# A nanobody against the putative acetyltransferase EpsM

Target, EpsM from Peptococcaceae: MNTKKIAIVGAGGFGREVLWLIRECNDYATEKTGKPLYTVVGFITNEAGDKGHLLCDEPVLGSYDWFSAHRDTYALCAVGNPRTRFSVVRHLSDVGVRFASVIHPSARVSRYVEIGEGSVVCAGAILTTQVKVGKHVHINLNSTIGHDVVIGDYSTIAPGVNISGNVLIGPGCDLGTNCAIIQGLRIGSGVTVGAGAVVHRDVDANTVSVGVPAKAIKTLAKFEMPD

Starting nanobody, numbered sequentially: QVQLQESGGGLVQAGDSLRLSCAASGRTYGILASGWFRQAPGKEREFVAGISWFGGSTHYADFVKGRFTISRDNVKNTVYLQMNSLKPEDTAVYYCAALPVSESSSRADDYDYWGQGTQVTVSS

In silico complex, binder last:
């Protein structure tokens, strides 16, 4: 059985963490079955001058047009910024690129969880019950997702985020490291929550909220998500 | 991570039934979206049936309509393929597969996890 070929889109810090995530998936699979699951072929960037450089022993293959000559290779978008990730994924989708989804072996995901295409679940993440994770969502290291949570497409859940039960998170959100969201809240699309913030009330779309308790301090451009 | 192991294959007569099992083990995924594929000698691997993760939605290749049923037992982490009214052209190695998304796919390349396969031989 051939491995699934993956090119990691985005060569920044998170891209290198995704590479390591995939290697740990392979180590676990090899230990259990004698065979890896994935072949990482390299990184894709939007910088033409990066081609040929090695990152963590994997080559930078070129820009997005690399996929046109490599149609058997899946993309995994590791661009952390939700708005940028949406733009990148839309371009790749428009030309027929297919996307991989990966879950770290140490993540605890109940059988009552739904996970959309292109999403990444990192080490130590805990997704409890009746959780719906959208497409191209990043759930980073040690984050916890309570019961009946919905996470909209393209949202980034940074490390150590704690989301209580019955929270609805819109698409394109960026939830900062170690922020906490209490039970039963609605977080609008395109919201950014500052690191360490405690969200105790609903958050209007396209705002930045920071602090304890979190307060809106800025309005952002509307997150463009076609219905 | 999920490890898949098929069982229940064998040699049968045309018109007989078999039930294939695919036991999933490993990390906490339970049973992901799953599918059955088959490969006859000299032919490409082809989709047989798929079942979604939680909701249990199923779909089938046209050639098996009405004869095969995919199902799952979430407590046992096992996916089944009930094959009735078997024909010699059903002779193949049958593979179970899974992927870490909720919707199954008819495209083999979309699947991450594969079993070793179990031989089904239908004599006339």
């Amino acid at each position: 059985m051939n491995t699934k070929k993956i090119a990691i889109v985005g060569a920044g810090g998170f891209g290198r963490e995704v590479l390591w995530l995939i290697r740990e998936c392979n180590d676990y699979a090899t230990e259990k079955t004698g065979k890896p699951l994935y072949t990482v072929v390299g990184f894709i960037t939007n910088e033409a001058g990066d081609k040929g450089h090695l990152l963590c022993d994997e080559p930078v293959l070129g820009s997005y047009d690399w996929f046109s000559a490599h149609r058997d290779t899946y993309a995994l978008c590791a661009v952390g910024n939700p708005r940028t990730r949406f733009s990148v994924v839309r371009h790749l989708s428009d030309v027929g690129v297919r996307f991989a989804s990966v879950i770290h072996p140490s993540a605890r995901v109940s059988r009552y969880v739904e996970i959309g295409e292109g999403s990444v679940v990192c080490a130590g993440a805990i997704l409890t019950t009746q959780v719906k994770v959208g497409k191209h969502v990043h759930i980073n290291l040690n984050s916890t997702i309570g019961h009946d949570v919905v996470i909209g497409d393209y949202s980034t859940i940074a490390p150590g985020v704690n989301i209580s039960g019955n929270v609805l998170i819109g698409p394109g959100c960026d939830l900062g490291t170690n922020c906490a969201i209490i039970q039963g809240l609605r977080i609008g699309s395109g919201v950014t929550v500052g690191a360490g913030a405690v969200v105790h009330r609903d958050v209007d779309a396209n705002t930045v909220s920071v602090g304890v308790p979190a307060k809106a301090i800025k309005t952002l451009a509307k997150f463009e998500m076609p219905d | 991570q999920v490890q898949l192991q098929e069982s229940g294959g064998g040699l049968v007569q045309a018109g007989d039934s078999l039930r294939l099992s695919c036991a999933a083990s490993g990390r906490t995924y339970g049973i992901l979206a799953s599918g059955w594929f088959r490969q006859a000698p000299g032919k490409e691997r082809e989709f047989v049936a798929g079942i979604s993760w939680f909701g249990g939605s199923t779909h089938y290749a046209d050639f098996v309509k009405g004869r095969f049923t995919i199902s799952r037992d979430n407590v046992k982490n096992t996916v089944y393929l009930q094959m009735n009214s078997l024909k010699p052209e059903d002779t193949a190695v049958y593979y179970c597969a899974a992927l870490p998304v909720s919707e199954s796919s008819s495209r083999a390349d979309d699947y991450d996890y594969w079993g070793q396969g179990t031989q089904v031989t239908v004599s006339s």

The site combined the target's 101–115 stretch, a patch around Lys4, Leu37, Tyr38 and Tyr74, and a nearby helix. All structures and binding effects described here were computed, not measured.

## Round 1: Tyr29Gly/Phe54Arg/Gly55Lys

Consider first Tyr29Gly/Phe54Arg/Gly55Lys, which was predicted to help binding greatly. In CDR2, Phe54 had packed only on target Tyr112, and Gly55 had no steady partner. Arg54 reached across Tyr112, Val113, Glu114 and Gln130, and both new positive side chains formed salt bridges with Glu114.

In CDR1, Gly29 gave up most of tyrosine's packing on target Ile103, while the backbones of binder Thr28 and Ile31 gained hydrogen bonds to target Arg111. Either loop could have contributed. This variant became the parent sequence.

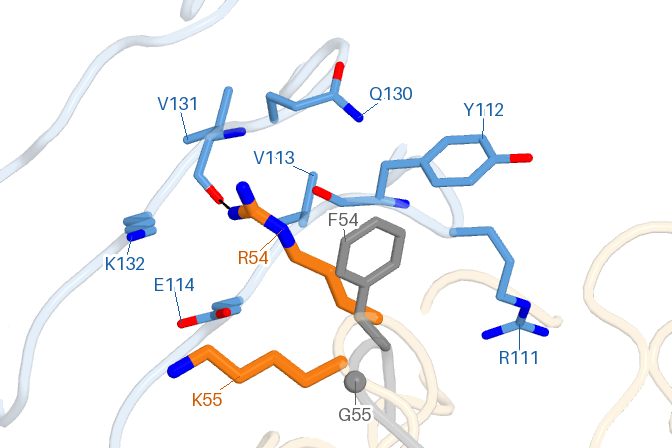
Phe54Arg/Gly55Lys near target Tyr112, Glu114 and Gln130, with old side chains gray, new ones orange and target residues blue. Only one of the repeated predictions is pictured each time, with dashes for its possible hydrogen bonds; only those that persist from model to model count as bonds in the text.

## Round 2: Ser102Tyr/Tyr113Trp

Ser102Tyr/Tyr113Trp rendered the nanobody far less potent in prediction, leaving no reliable pose. In CDR3, Ser102 had hydrogen-bonded to the backbone of target Ile115 through both its backbone and its hydroxyl, while Tyr113 rested on target Leu37. Either enlargement may have crowded a close fit.

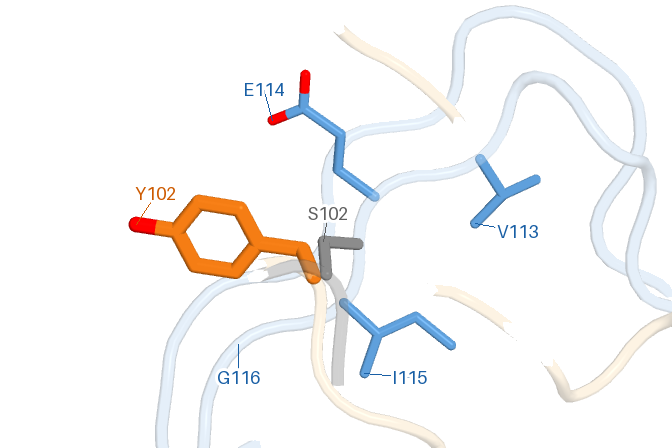
Ser102Tyr, overlaid on the parent's pose, beside target Glu114 and Ile115.

## Round 3: Arg27Ser/Gly30Asp

When Arg27Ser/Gly30Asp was introduced into CDR1, the modelled complex was far weaker and its geometry uncertain. Arg27 had packed on target Tyr28 and Pro105 and hydrogen-bonded to the proline's backbone. Serine was probably too short to do the same, and Asp30 would have put a charge near hydrophobic target Ile103.

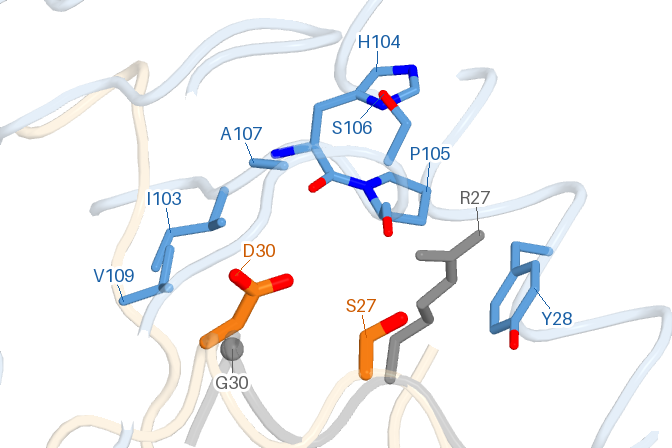
Arg27Ser/Gly30Asp, overlaid on the parent's pose, near target Tyr28, Ile103 and Pro105.

## Round 4: Asp109Gly/Tyr113Leu

The CDR3 pair Asp109Gly/Tyr113Leu hurt predicted binding severely, and no dependable placement emerged. Asp109 had bonded to target Tyr74 through its backbone, which glycine retains but makes more flexible. A looser loop, or loss of the aromatic ring against target Leu37, could have been responsible.

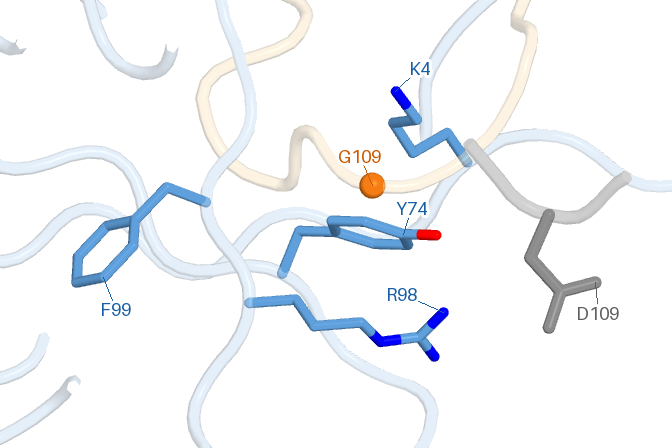
Asp109Gly, overlaid on the parent's pose, near target Lys4 and Tyr74.

## Round 5: Gly29Phe/Arg54Phe

Gly29Phe/Arg54Phe made the nanobody more potent in the model. Phe29 packed on target Val109, which glycine had only grazed. Phe54 surrendered arginine's salt bridge and hydrogen bonds but covered the same target residues, Tyr112, Val113, Glu114 and Gln130. This suggested that covering that surface mattered more than placing a charge at position 54. Both mutations entered the parent sequence.

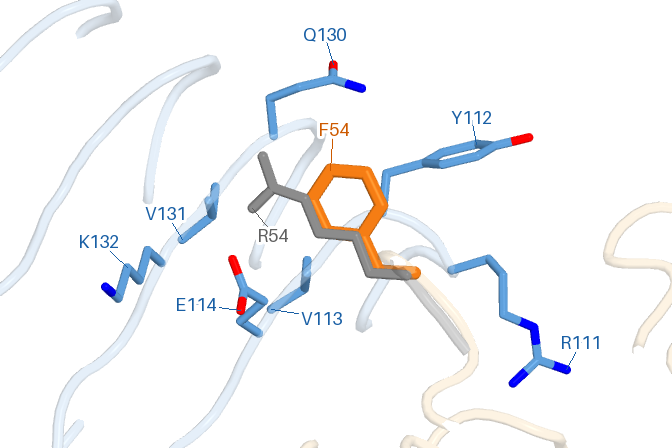
Arg54Phe beside target Tyr112, Val113, Glu114 and Gln130.

## Round 6: Lys55Asp/Leu99Ala/Glu103Ser

With Lys55Asp/Leu99Ala/Glu103Ser, the computed complex was much weaker and could not be placed with confidence. Lys55 had lain against target Glu114, so aspartate probably brought like charges together. Leu99 and Glu103 had no steady target contacts, but replacing them may have altered the shape of CDR3.

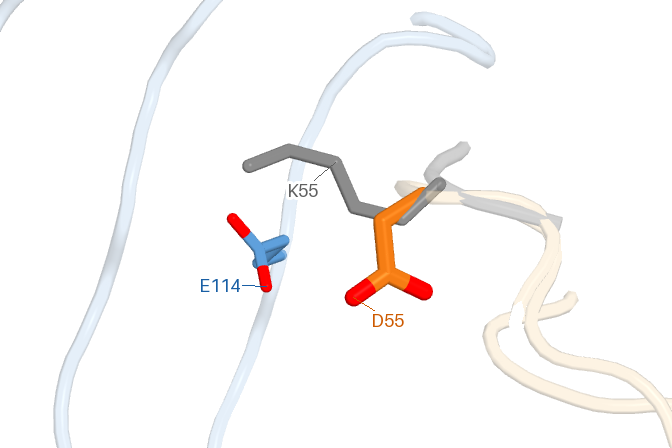
Lys55Asp, overlaid on the parent's pose, beside target Glu114.

## Round 7: Leu32Phe/Val101Ser

Next came Leu32Phe/Val101Ser, which harmed predicted binding greatly and left the pose in doubt. Leu32 of CDR1 had packed on target Ile115, and Val101 of CDR3 on target Gly116. Phenylalanine may have been too bulky for the first contact, or serine too small and polar for the second.

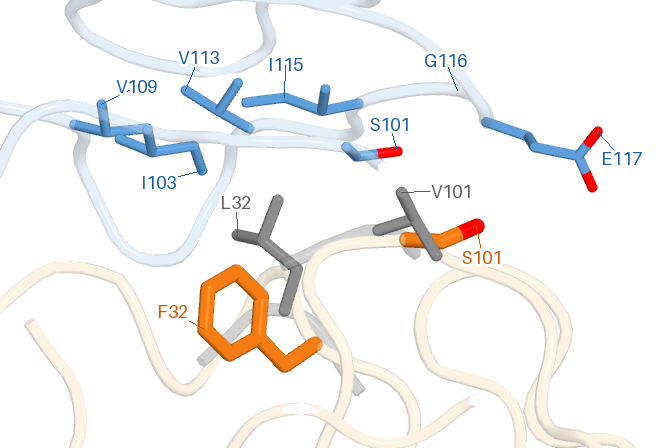
Leu32Phe/Val101Ser near target Ile115 and Gly116.

## Round 8: Phe29Gly/Ala33Ser

Phe29Gly/Ala33Ser, both in CDR1, raised the nanobody's predicted potency. Gly29 only brushed target Ile103 and Val109, and position 33 had no steady partner before or after. Binder Leu32 gained packing on target Glu114, hinting at a loop adjustment, but the contacts did not clearly explain the gain. This became the parent sequence.

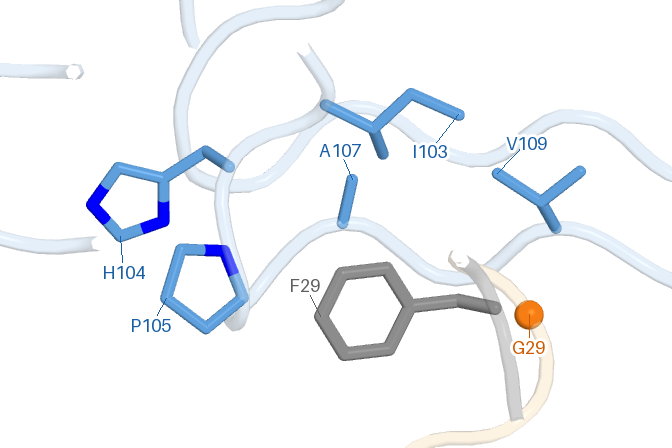
Phe29Gly near target Ile103 and Val109.

## Round 9: Arg107Asp/Asp109Gly/Asp110Asn

Once Arg107Asp/Asp109Gly/Asp110Asn was introduced, the predicted complex was far weaker. Removing Arg107 might have relieved repulsion from target Arg98, but none of the three new CDR3 residues held a steady contact. Lost were Asp109's hydrogen bond to target Tyr74 and Asp110's to Lys4 and Tyr74, which had probably secured this part of the loop.

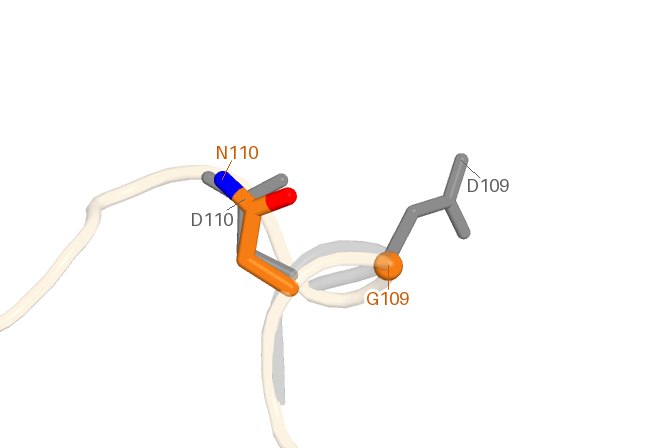
Asp109Gly/Asp110Asn, with the old binder overlaid on the new pose and no target residue close enough to draw.

## Round 10: Val101Leu/Tyr113Trp

Val101Leu/Tyr113Trp was predicted to hurt binding badly. Leu101 extended valine's packing from target Gly116 to Glu117, and Trp113 still met target Leu37. However, binder Gln1, Leu32 and Phe54 lost their respective contacts with target Leu37, Glu114 and Val113. The extra bulk may have shifted the whole nanobody slightly.

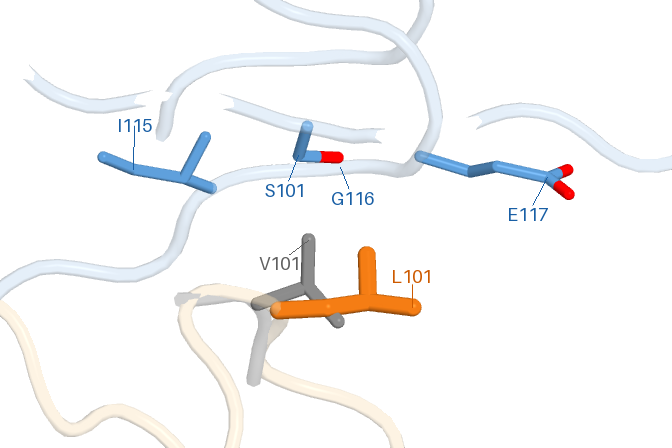
Val101Leu beside target Gly116 and Glu117.

## Round 11: Pro100Phe/Asp112Met

Pro100Phe/Asp112Met left the nanobody much less potent in the model, without a trustworthy pose. Compact, rigid Pro100 had fitted against target Ser101 and Ile103, where phenylalanine may have clashed. Asp112, also in CDR3, had made a salt bridge with target Lys4 and a hydrogen bond with Tyr38, which nonpolar methionine could not replace.

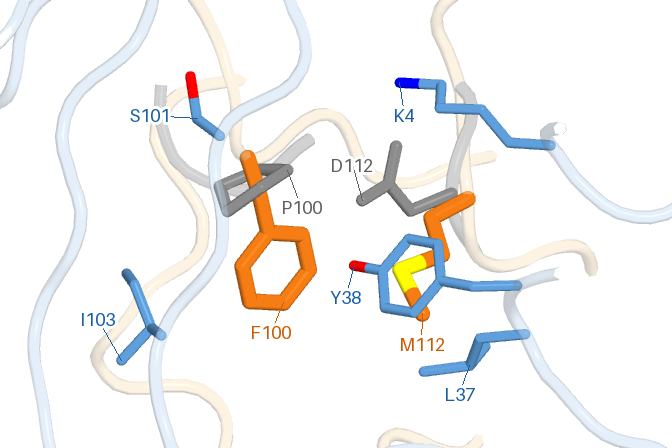
Pro100Phe/Asp112Met, overlaid on the parent's pose, near target Lys4, Tyr38, Ser101 and Ile103.

## Round 12: Gly29Phe/Phe54Tyr/Asp110Phe

When Gly29Phe/Phe54Tyr/Asp110Phe was introduced, the computed complex was far weaker and its arrangement unresolved. Phe29 had been accommodated earlier, so suspicion fell on the other two. Phe110 could not reproduce aspartate's side-chain hydrogen bond to target Tyr74, and Tyr54 added a hydroxyl that may not have suited the surface around target Tyr112 and Gln130.

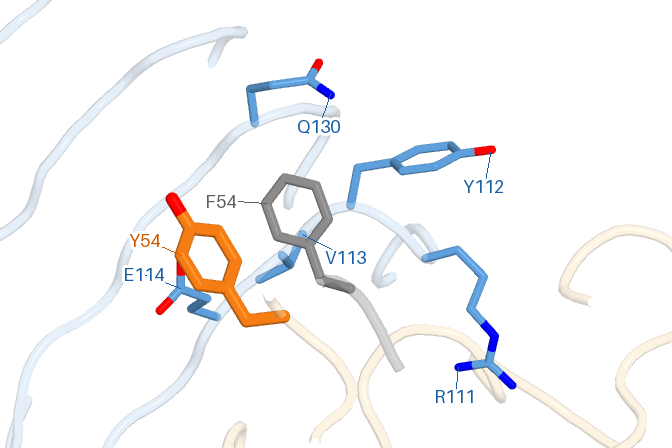
Phe54Tyr, overlaid on the parent's pose, near target Tyr112 and Gln130.

## Round 13: Leu99Val/Ser102Arg

Leu99Val/Ser102Arg hurt modelled binding sharply. Val99 lost leucine's faint contact with target Lys4. Arg102 kept the backbone pairing with target Ile115 but lost serine's side-chain hydrogen bond, and formed no salt bridge with neighbouring Glu114. Binder Ile31 also lost its bond to target Arg111, although Asn74 gained one. As in round 2, position 102 seemed ill suited to bulk.

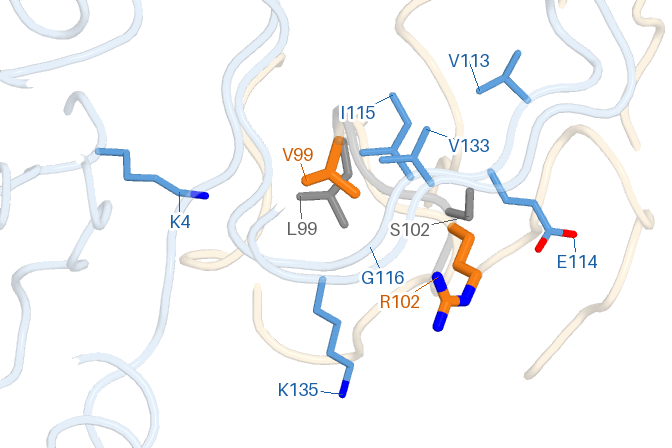
Leu99Val/Ser102Arg near target Lys4, Glu114 and Ile115.

## Round 14: Thr28Val/Gly29Tyr

Thr28Val/Gly29Tyr rendered the nanobody neither clearly more nor less potent in prediction. Val28 lost threonine's backbone hydrogen bond to target Arg111, while Tyr29 gained packing on that arginine, perhaps compensating. The parent sequence was retained.

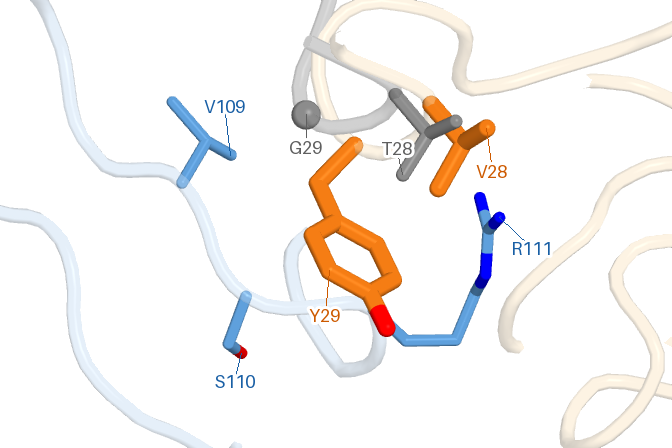
Thr28Val/Gly29Tyr beside target Val109 and Arg111.

## The resulting design

The best design came from round 8 and carried Tyr29Gly/Ala33Ser/Gly55Lys. It was predicted to bind far better than the starting nanobody, with a confidently modelled interface.

Final sequence: QVQLQESGGGLVQAGDSLRLSCAASGRTGGILSSGWFRQAPGKEREFVAGISWFKGSTHYADFVKGRFTISRDNVKNTVYLQMNSLKPEDTAVYYCAALPVSESSSRADDYDYWGQGTQVTVSS

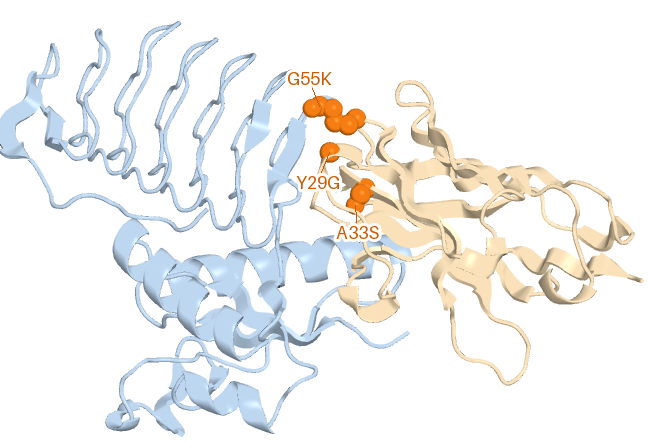
The final complex, with the target pale blue, the binder pale orange and side chains differing from the start as orange spheres.

## What EpsM wants from a binder

Because mutations came in groups, individual preferences remained inferences. Along target residues 111–116, the predictions favored phenylalanine at binder position 54, a positive Lys55 beside Glu114, modest aliphatic side chains at 32 and 101, and a small hydrogen-bonding Ser102 against the Ile115 backbone.

Elsewhere, they favored keeping the binder's long Arg27 at target Pro105, compact Pro100 at Ile103, and Tyr113 on Leu37, with aspartates at 109, 110 and 112 facing Lys4, Tyr38 and Tyr74. Position 29 accepted glycine or an aromatic ring.

The changes to avoid, by these predictions, were extra bulk at 32, 100–102 or 113, negative charge at 30 or 55, and removal of those three aspartates.